# Mutating an antibody Fv against an Archaeoglobus fulgidus DUF1284 protein

The target, a DUF1284 domain-containing protein from Archaeoglobus fulgidus: MKLRGHHLICLQFFRGEGYSGEFVENVKKIMERLESGETVEVVAGVDDICVACPYNRGYCGKDETSEERVREMDKAAVRLLGVSEKTTWREVAERIEKVLNEWRVFCEDCDWKEVCYG

The starting Fv: VH: QVQLVQSGAEVRKPGASVTVSCKTSGYTFTSHYIVWVRQAPGQGLEWMGVINPKNGATYFAQKFKGRVTLTRDTSTSTVFMELSSLRSDDTAIYYCARARYYSGRGPSEDDYEFWGQGTLVTVSS VL: DIVMTQSPLSLPVTPGEAASISCRSSQSVLFLGVSNELDWYLQKPGQSPQLLIYLASNRYTGVPHRFSGSGSGTEFTLKISRVEAEDVGVYYCMQTWPPYTFGQGTKVEIK

A model of the two together, with the target as the first chain:
Amino acid sequence: MKLRGHHLICLQFFRGEGYSGEFVENVKKIMERLESGETVEVVAGVDDICVACPYNRGYCGKDETSEERVREMDKAAVRLLGVSEKTTWREVAERIEKVLNEWRVFCEDCDWKEVCYG
Amino acid sequence: QVQLVQSGAEVRKPGASVTVSCKTSGYTFTSHYIVWVRQAPGQGLEWMGVINPKNGATYFAQKFKGRVTLTRDTSTSTVFMELSSLRSDDTAIYYCARARYYSGRGPSEDDYEFWGQGTLVTVSS
Amino acid sequence: DIVMTQSPLSLPVTPGEAASISCRSSQSVLFLGVSNELDWYLQKPGQSPQLLIYLASNRYTGVPHRFSGSGSGTEFTLKISRVEAEDVGVYYCMQTWPPYTFGQGTKVEIK
Repeated sequence: MKLRGHHLICLQFFRGEGYSGEFVENVKKIMERLESGETVEVVAGVDDICVACPYNRGYCGKDETSEERVREMDKAAVRLLGVSEKTTWREVAERIEKVLNEWRVFCEDCDWKEVCYG
Repeated sequence: QVQLVQSGAEVRKPGASVTVSCKTSGYTFTSHYIVWVRQAPGQGLEWMGVINPKNGATYFAQKFKGRVTLTRDTSTSTVFMELSSLRSDDTAIYYCARARYYSGRGPSEDDYEFWGQGTLVTVSS
Repeated sequence: DIVMTQSPLSLPVTPGEAASISCRSSQSVLFLGVSNELDWYLQKPGQSPQLLIYLASNRYTGVPHRFSGSGSGTEFTLKISRVEAEDVGVYYCMQTWPPYTFGQGTKVEIK
């Protein structure tokens, strides 16, 4: 599956909330695949989470600077986690606690806001 | 118009601490990261760290971890940099800067980077 | 931290000549195959640094077209096609993977 960088961190805190029922259902299916050990391709843009997002226009269209802000989060997540273009859910989960405080610097308004505000 | 105004020059003895303030105006304080950079006399630029003013979270270059503290006061739109356990090689000009975002949809103020005027900190016995 | 290495460290030029500054990174700054996370700055004497080039090759707003950036991965170049007197100062590359790091600087001066 394909995930952009900040989704590697934010999905660890998914609690069944999201933009729509279709969005939440998509995330639940993705979480099942991740927990089964499916390989993640780390991408620079819209990903398999974004497929059901109402703001997806081939980029994040939530507001006029959303995609650039989200890209900064993606870059920070990839750097802090030390992941390559391929990873697994377990590899990310093993690393996340060590980087979460530093991650909050780069965290903007995401779907699971308690990550950003601690 | 966006401005970053830093506090005045400081003189300290080795072992002391110093705090430099960076007062921002002309934009929404919490909308952009504030970066700190220093420059020792006759030397190059050195990235120190960054603060997210929205949540107060900080991230530092390895060299400065444990000695630098960044804080903010959202009511005054001000960021503070404290450097502790000062040494003579901490003598430098210290800059704050507002990070930029590129929107891709045309020029906006968010696309511009703004720097403070710099603050000279001198550490001498 | 990613180490940035510039060459030359000093570059005396005659006005109207071209200038070329190299920057190498200790590891690739190419984000997921799509963008080179490298900026170029100029610090004129007595001034705060100013951004010239972002993402390796994009001129920042108001930067003259005589400045151009190129490169990918670990090797980058800033070129000034015809150096003018106001181009004097110290040029820095900076990689924009956290934590960010500057190169040592290249002092450009008129000889």

Binder residues carry H: or L: for the heavy or light chain, target residues have no prefix, and numbering is sequential along each chain. Nothing here is measured in a lab: structures and outcomes alike are computed.

The site is largely helical. CDR-H1 and CDR-H2 meet the target from Glu102 to Asp109, often through its backbone, while CDR-H3 lies near Glu64, Glu68 and Arg69. The light chain covers Val42 to Ala44 and the helix bearing Lys75, Val78 and Arg79. Each trial is made on the reference, the best design so far, beginning with the starting Fv.

## Trial 1: H:p.Arg105Tyr

In CDR-H3, H:Arg105 hydrogen-bonds to the backbone of Asp63 and Glu64 and rests against Glu64. Relative to the reference, tyrosine is predicted to be neutral for binding, and it is not kept.

The ring still lies against Glu64 and hydrogen-bonds to the target's Tyr59, while L:Ser35 loses its bond to Arg71. One set of polar contacts probably just replaces another.

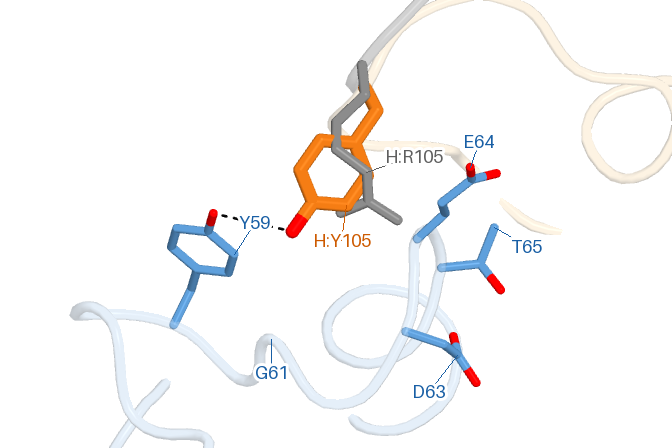
H:p.Arg105Tyr, with the old side chain gray, the new one orange, and target residues including Tyr59, Asp63 and Glu64 blue. Dashes in these pictures mark polar contacts in a single prediction; the text goes by what most predictions agree on, which may be fewer bonds.

## Trial 2: L:p.Phe31Asp

L:Phe31 in CDR-L1 nestles among Ala44, Asp74, Lys75 and Val78. Applied to the reference, aspartate is predicted to disfavor binding, so phenylalanine stays.

The aspartate only grazes Ala44 and Lys75, and CDR-H2 loses contacts with Cys107, Cys116 and Tyr117. The likely cost is that a broad nonpolar surface gives way to a small carboxylate, which prefers water and may be repelled by Asp74.

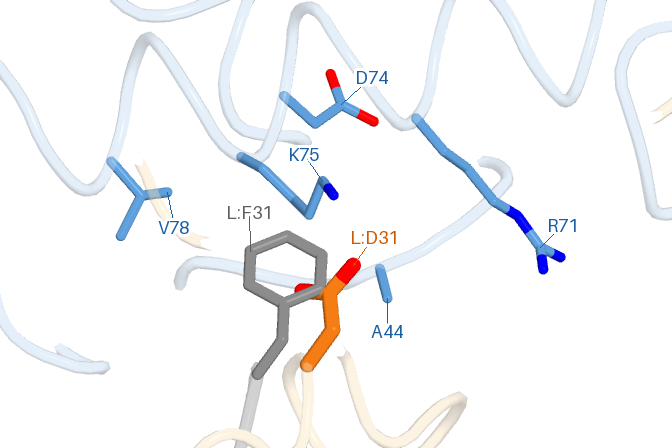
L:p.Phe31Asp with target Ala44, Asp74, Lys75 and Val78.

## Trial 3: H:p.Arg105Ser

Serine shortens H:Arg105, the side chain reaching the backbone of Asp63 and Glu64. This is expected to leave complex formation unaffected, and the reference stands.

Only a glancing contact with Glu64 remains. Elsewhere, H:Lys54 gains a hydrogen bond to Tyr117 and L:Glu37 loses its salt bridge to Arg71. With both tyrosine and serine tolerated, the arginine's backbone bonds appear dispensable.

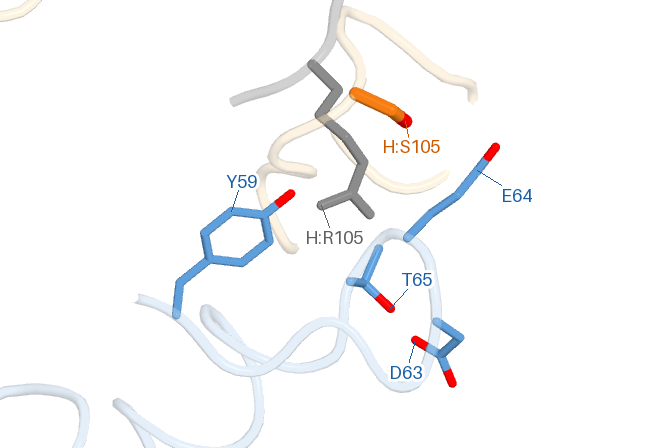
H:p.Arg105Ser with target Tyr59, Asp63, Glu64 and Thr65.

## Trial 4: L:p.Glu37Leu

L:Glu37 in CDR-L1 forms salt bridges with Arg71 and Lys75, but also sits near the like charge of Glu72. With leucine here, the binder is predicted to be on par with the reference, which keeps its glutamate.

Leucine preserves the packing against Lys75 without either bridge, and CDR-H2 loses contacts with Cys107, Cys116 and Tyr117. Relief from the repulsion by Glu72 may offset the lost attraction.

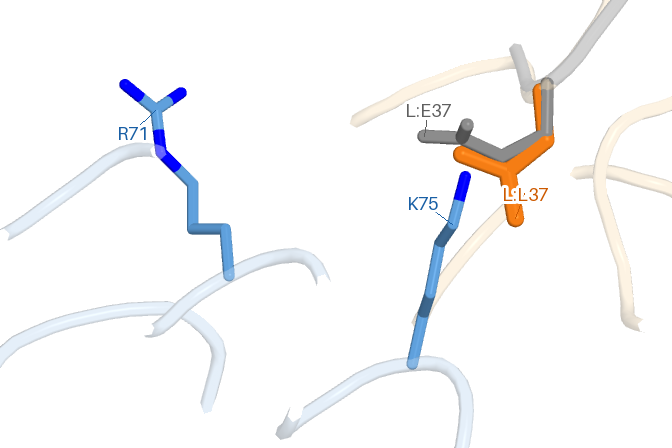
L:p.Glu37Leu with target Arg71 and Lys75.

## Trial 5: H:p.Asp110Glu

H:Asp110 in CDR-H3 just brushes Thr65. In the prediction, lengthening it to glutamate seems inconsequential for binding, and the mutation is dropped.

Glutamate reaches Thr65, lying against it and forming a hydrogen bond. That bond may be worth little more than the bonds to water it replaces.

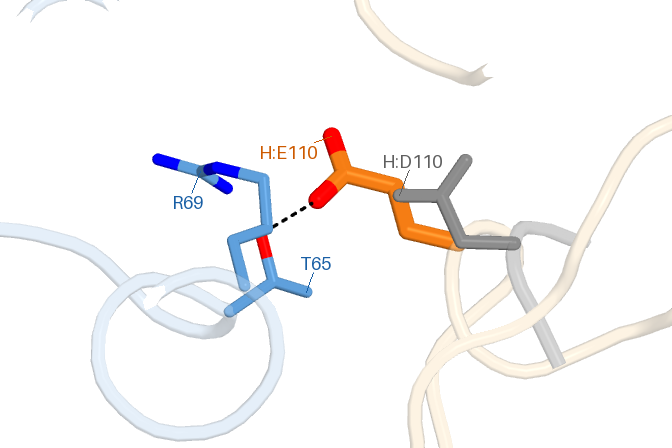
H:p.Asp110Glu with target Thr65 and Arg69.

## Trial 6: H:p.Asn52Val and H:p.Lys54His

In CDR-H2, H:Asn52 touches Val105 and hydrogen-bonds to the backbone of Val105 and Cys107, while H:Lys54 pairs with Asp109. If valine and histidine replace them, binding is expected to stay flat. Neither is carried forward.

Neither new residue holds a lasting contact with the target. H:Tyr33 also lets go of Phe106, and H:Asn55 of the Arg104 backbone. The contacts do not explain why so much loss is tolerated.

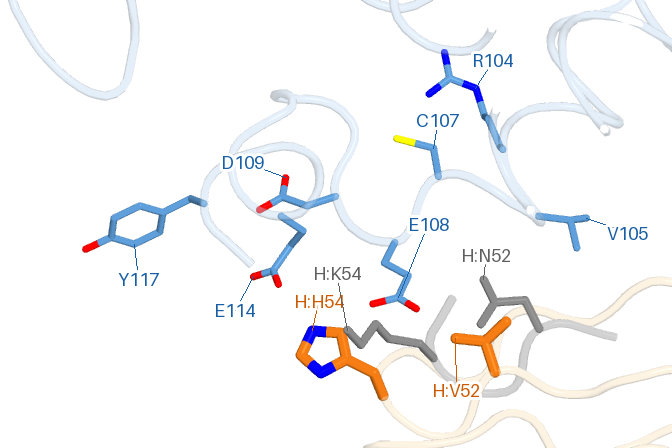
H:p.Asn52Val and H:p.Lys54His with target Arg104, Val105, Cys107 and Asp109.

## Trial 7: H:p.Tyr112Lys and L:p.Pro98Tyr

H:Tyr112 in CDR-H3 has no consistent partner on the target. L:Pro98 in CDR-L3 sits against Ala76, Arg79 and Phe106, its backbone bonded to Arg79. Together, the mutations are likely neutral for predicted binding, and the reference is unchanged.

H:Lys112 stays unengaged. L:Tyr98 gives up packing against Ala76 and Arg79 but retains the backbone bond and the Phe106 contact, which may be enough.

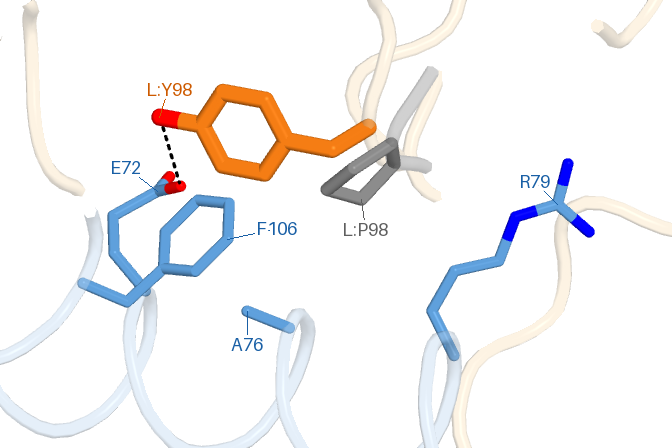
L:p.Pro98Tyr with target Ala76, Arg79 and Phe106.

## Trial 8: H:p.Tyr33Arg

H:Tyr33 in CDR-H1 leans on Phe106 and hydrogen-bonds to its backbone. Applied to the reference, arginine is predicted to favor binding, and this design becomes the new reference.

Arginine keeps both Phe106 interactions, adds a bond to the Val105 backbone and forms a salt bridge with Glu108. H:Asn52 also picks up the Arg104 backbone. The gain plausibly comes from a guanidinium group that can serve both the carbonyls at the end of a helix and the acid just beyond.

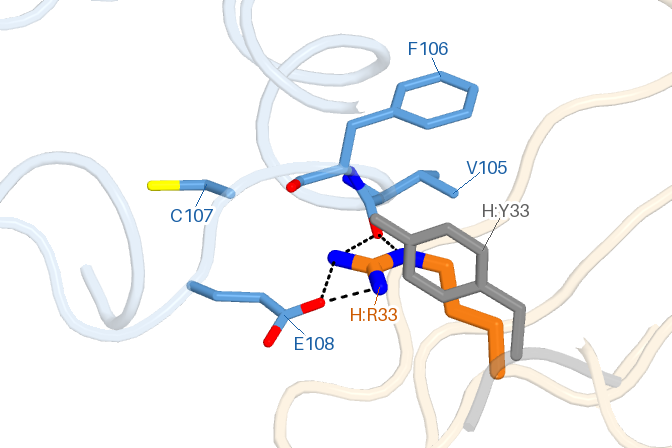
H:p.Tyr33Arg with target Val105, Phe106, Cys107 and Glu108.

## Trial 9: L:p.Gln27Glu

L:Gln27 in CDR-L1 makes only marginal contact with Arg79. Glutamate likely leaves modelled complex formation unaffected, and it is not adopted.

A salt bridge to Arg79 does form, while H:Ser103 engages Glu68 and L:Leu32 meets Glu85. The bridge is probably exposed enough for water to blunt its value.

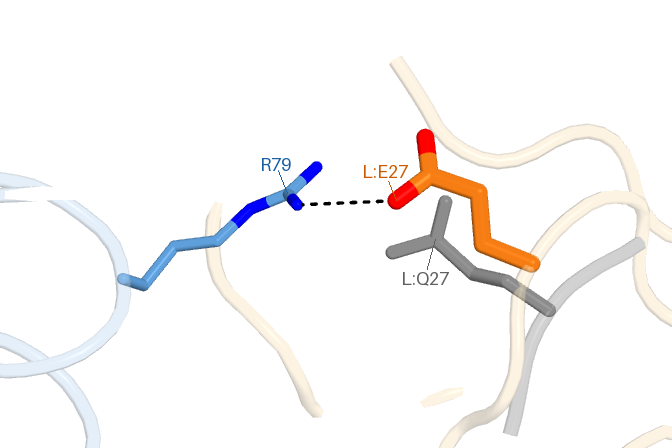
L:p.Gln27Glu with target Arg79.

## Trial 10: L:p.Thr96Tyr

L:Thr96 in CDR-L3 hydrogen-bonds to Lys75 through its own backbone. Tyrosine here gives a binder predicted to match the reference, so threonine remains.

The bond disappears, the tyrosine merely skims Glu72, and L:Leu32 gains contact with Glu85. The lost bond seems either minor or compensated.

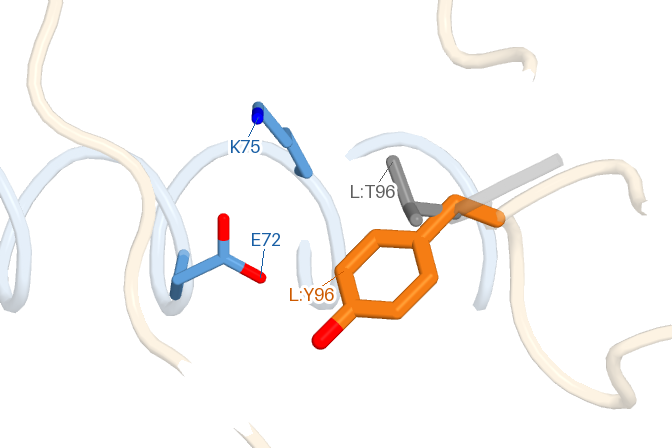
L:p.Thr96Tyr with target Glu72 and Lys75.

## Trial 11: H:p.Asn52Ile

H:Asn52 now bonds to the backbone of Arg104, Val105 and Cys107 and rests on Val105. Placed in the reference, isoleucine seems unfavorable to predicted binding and is rejected.

The Fv shifts on the target, leaving the isoleucine against Asp109. H:Arg33 loses its Phe106 packing and Glu108 bridge and meets Glu72 instead, and H:Lys54 no longer lies against Tyr117. New contacts with Thr65 and Glu85 apparently do not compensate.

Lost asparagine bonds cannot be the whole story, since valine also lacks them and is tolerated in trial 6, alongside H:His54 and H:Tyr33. Isoleucine's extra bulk may matter, or the asparagine may count for more once H:Arg33 shares this stretch of backbone.

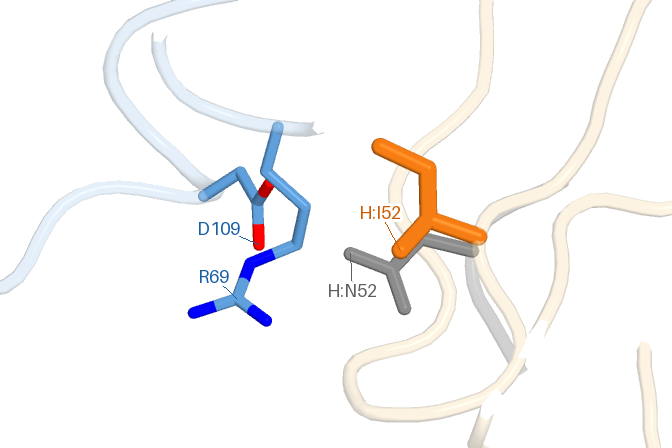
H:p.Asn52Ile with target Arg69 and Asp109, the old binder superposed on the new pose.

## Trial 12: H:p.Asn55His

H:Asn55 in CDR-H2 bonds to the backbone of Arg104 and Cys116 and touches Tyr117. If histidine takes its place, computed binding stays level, and the reference holds.

Histidine keeps the Arg104 bond and lies against Arg104 and Tyr117, but drops Cys116. H:Asn52 loses its own bond to Arg104, while H:Tyr101 gains one to Arg69. This looks like an even exchange.

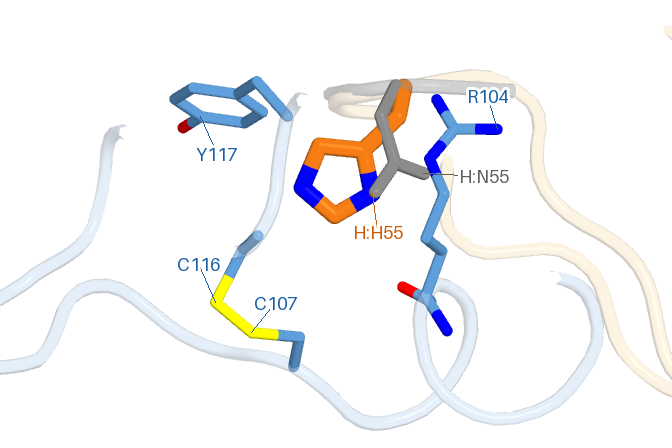
H:p.Asn55His with target Arg104, Cys116 and Tyr117.

## Trial 13: H:p.Gly106Ser and L:p.Trp97Leu

H:Gly106 in CDR-H3 lightly contacts Glu64, and L:Trp97 in CDR-L3 lies over Val78 and Arg79. Relative to the reference, the pair is predicted to benefit binding, and both mutations join H:Arg33 in a new reference.

H:Ser106 has no persistent target contact. L:Leu97 settles against Lys75 and Arg79, and neighboring L:Pro98 now reaches Lys75 too. The smaller leucine may let the loop fit the helix more closely, but serine could act through the shape of CDR-H3, and neither is tested alone.

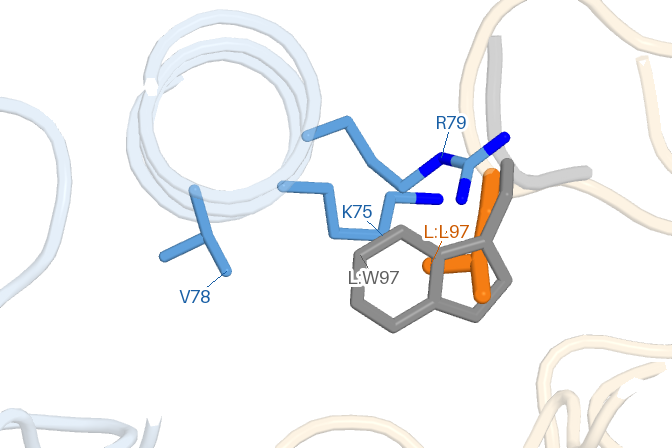
L:p.Trp97Leu with target Lys75, Val78 and Arg79.

## Trial 14: H:p.Asp110Asn

In this reference, H:Asp110 sits against Thr65 and forms a salt bridge with Arg69. Removing its charge with asparagine is predicted to be binding-neutral, so aspartate stays.

The asparagine disengages, H:Ser31 loses its backbone bond to Arg69, and H:Tyr101 comes off Glu68. Taken with trial 5, this suggests that the interface depends little on this position.

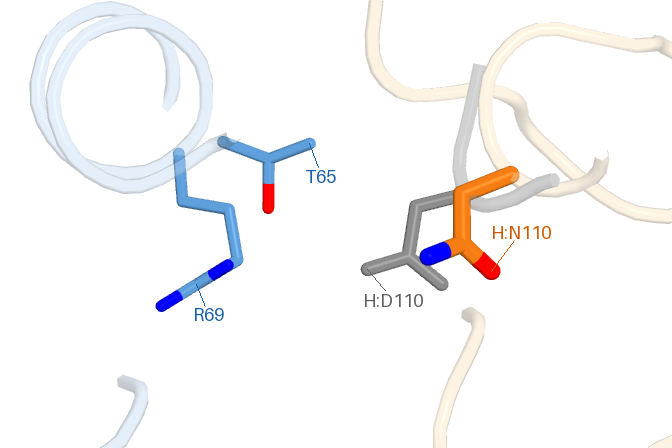
H:p.Asp110Asn with target Thr65 and Arg69.

## Trial 15: H:p.Glu113Asn

H:Glu113 in CDR-H3 makes no sustained contact with the target. Asparagine is expected to leave complex formation as it is, and it is not kept.

The new side chain finds no partner either, presumably because it lies too far from the target.

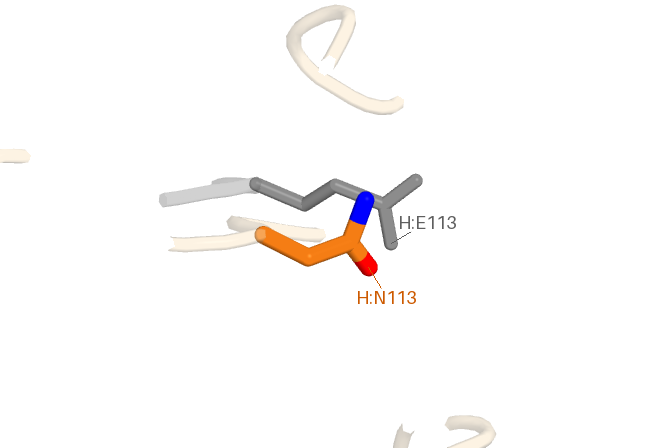
H:p.Glu113Asn, with no target residue near enough to draw.

## The resulting design: H:p.Tyr33Arg, H:p.Gly106Ser and L:p.Trp97Leu

The best design overall is the reference from trial 13: VH: QVQLVQSGAEVRKPGASVTVSCKTSGYTFTSHRIVWVRQAPGQGLEWMGVINPKNGATYFAQKFKGRVTLTRDTSTSTVFMELSSLRSDDTAIYYCARARYYSGRSPSEDDYEFWGQGTLVTVSS VL: DIVMTQSPLSLPVTPGEAASISCRSSQSVLFLGVSNELDWYLQKPGQSPQLLIYLASNRYTGVPHRFSGSGSGTEFTLKISRVEAEDVGVYYCMQTLPPYTFGQGTKVEIK

It is predicted to be a far better binder than the starting Fv, although confidence in its modelled interface is only moderate.

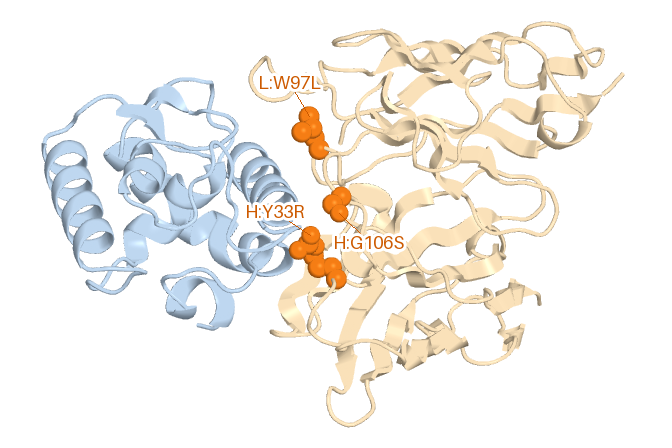
The whole complex, with the target pale blue, the binder pale orange, and the side chains that differ from the start as orange spheres.

## What this target wants from a binder

The predictions favor hydrogen-bond donors facing the target backbone from Arg104 to Cys107, with a positive charge within reach of Glu108. H:Arg33 supplies both and is the only gain traced to a single mutation. Beside it, small, polar H:Asn52 is preferred to isoleucine, while H:55 accepts asparagine or histidine. Aromatic H:Tyr59 covers Leu80, Val105 and Phe106, though its contribution is untested.

On the light chain, the predictions favor nonpolar side chains along the helix from Asp74 to Arg79. That means the ring of L:Phe31, and leucine at L:97, whose support comes only in combination with H:Ser106.

The substitutions to avoid are aspartate at L:31 and, with H:Arg33 present, isoleucine at H:52. Adding or removing polar contacts at H:105, H:110, L:27 or L:37 leaves predicted binding about the same, so a new salt bridge or hydrogen bond in a model is not by itself a sign of a better design.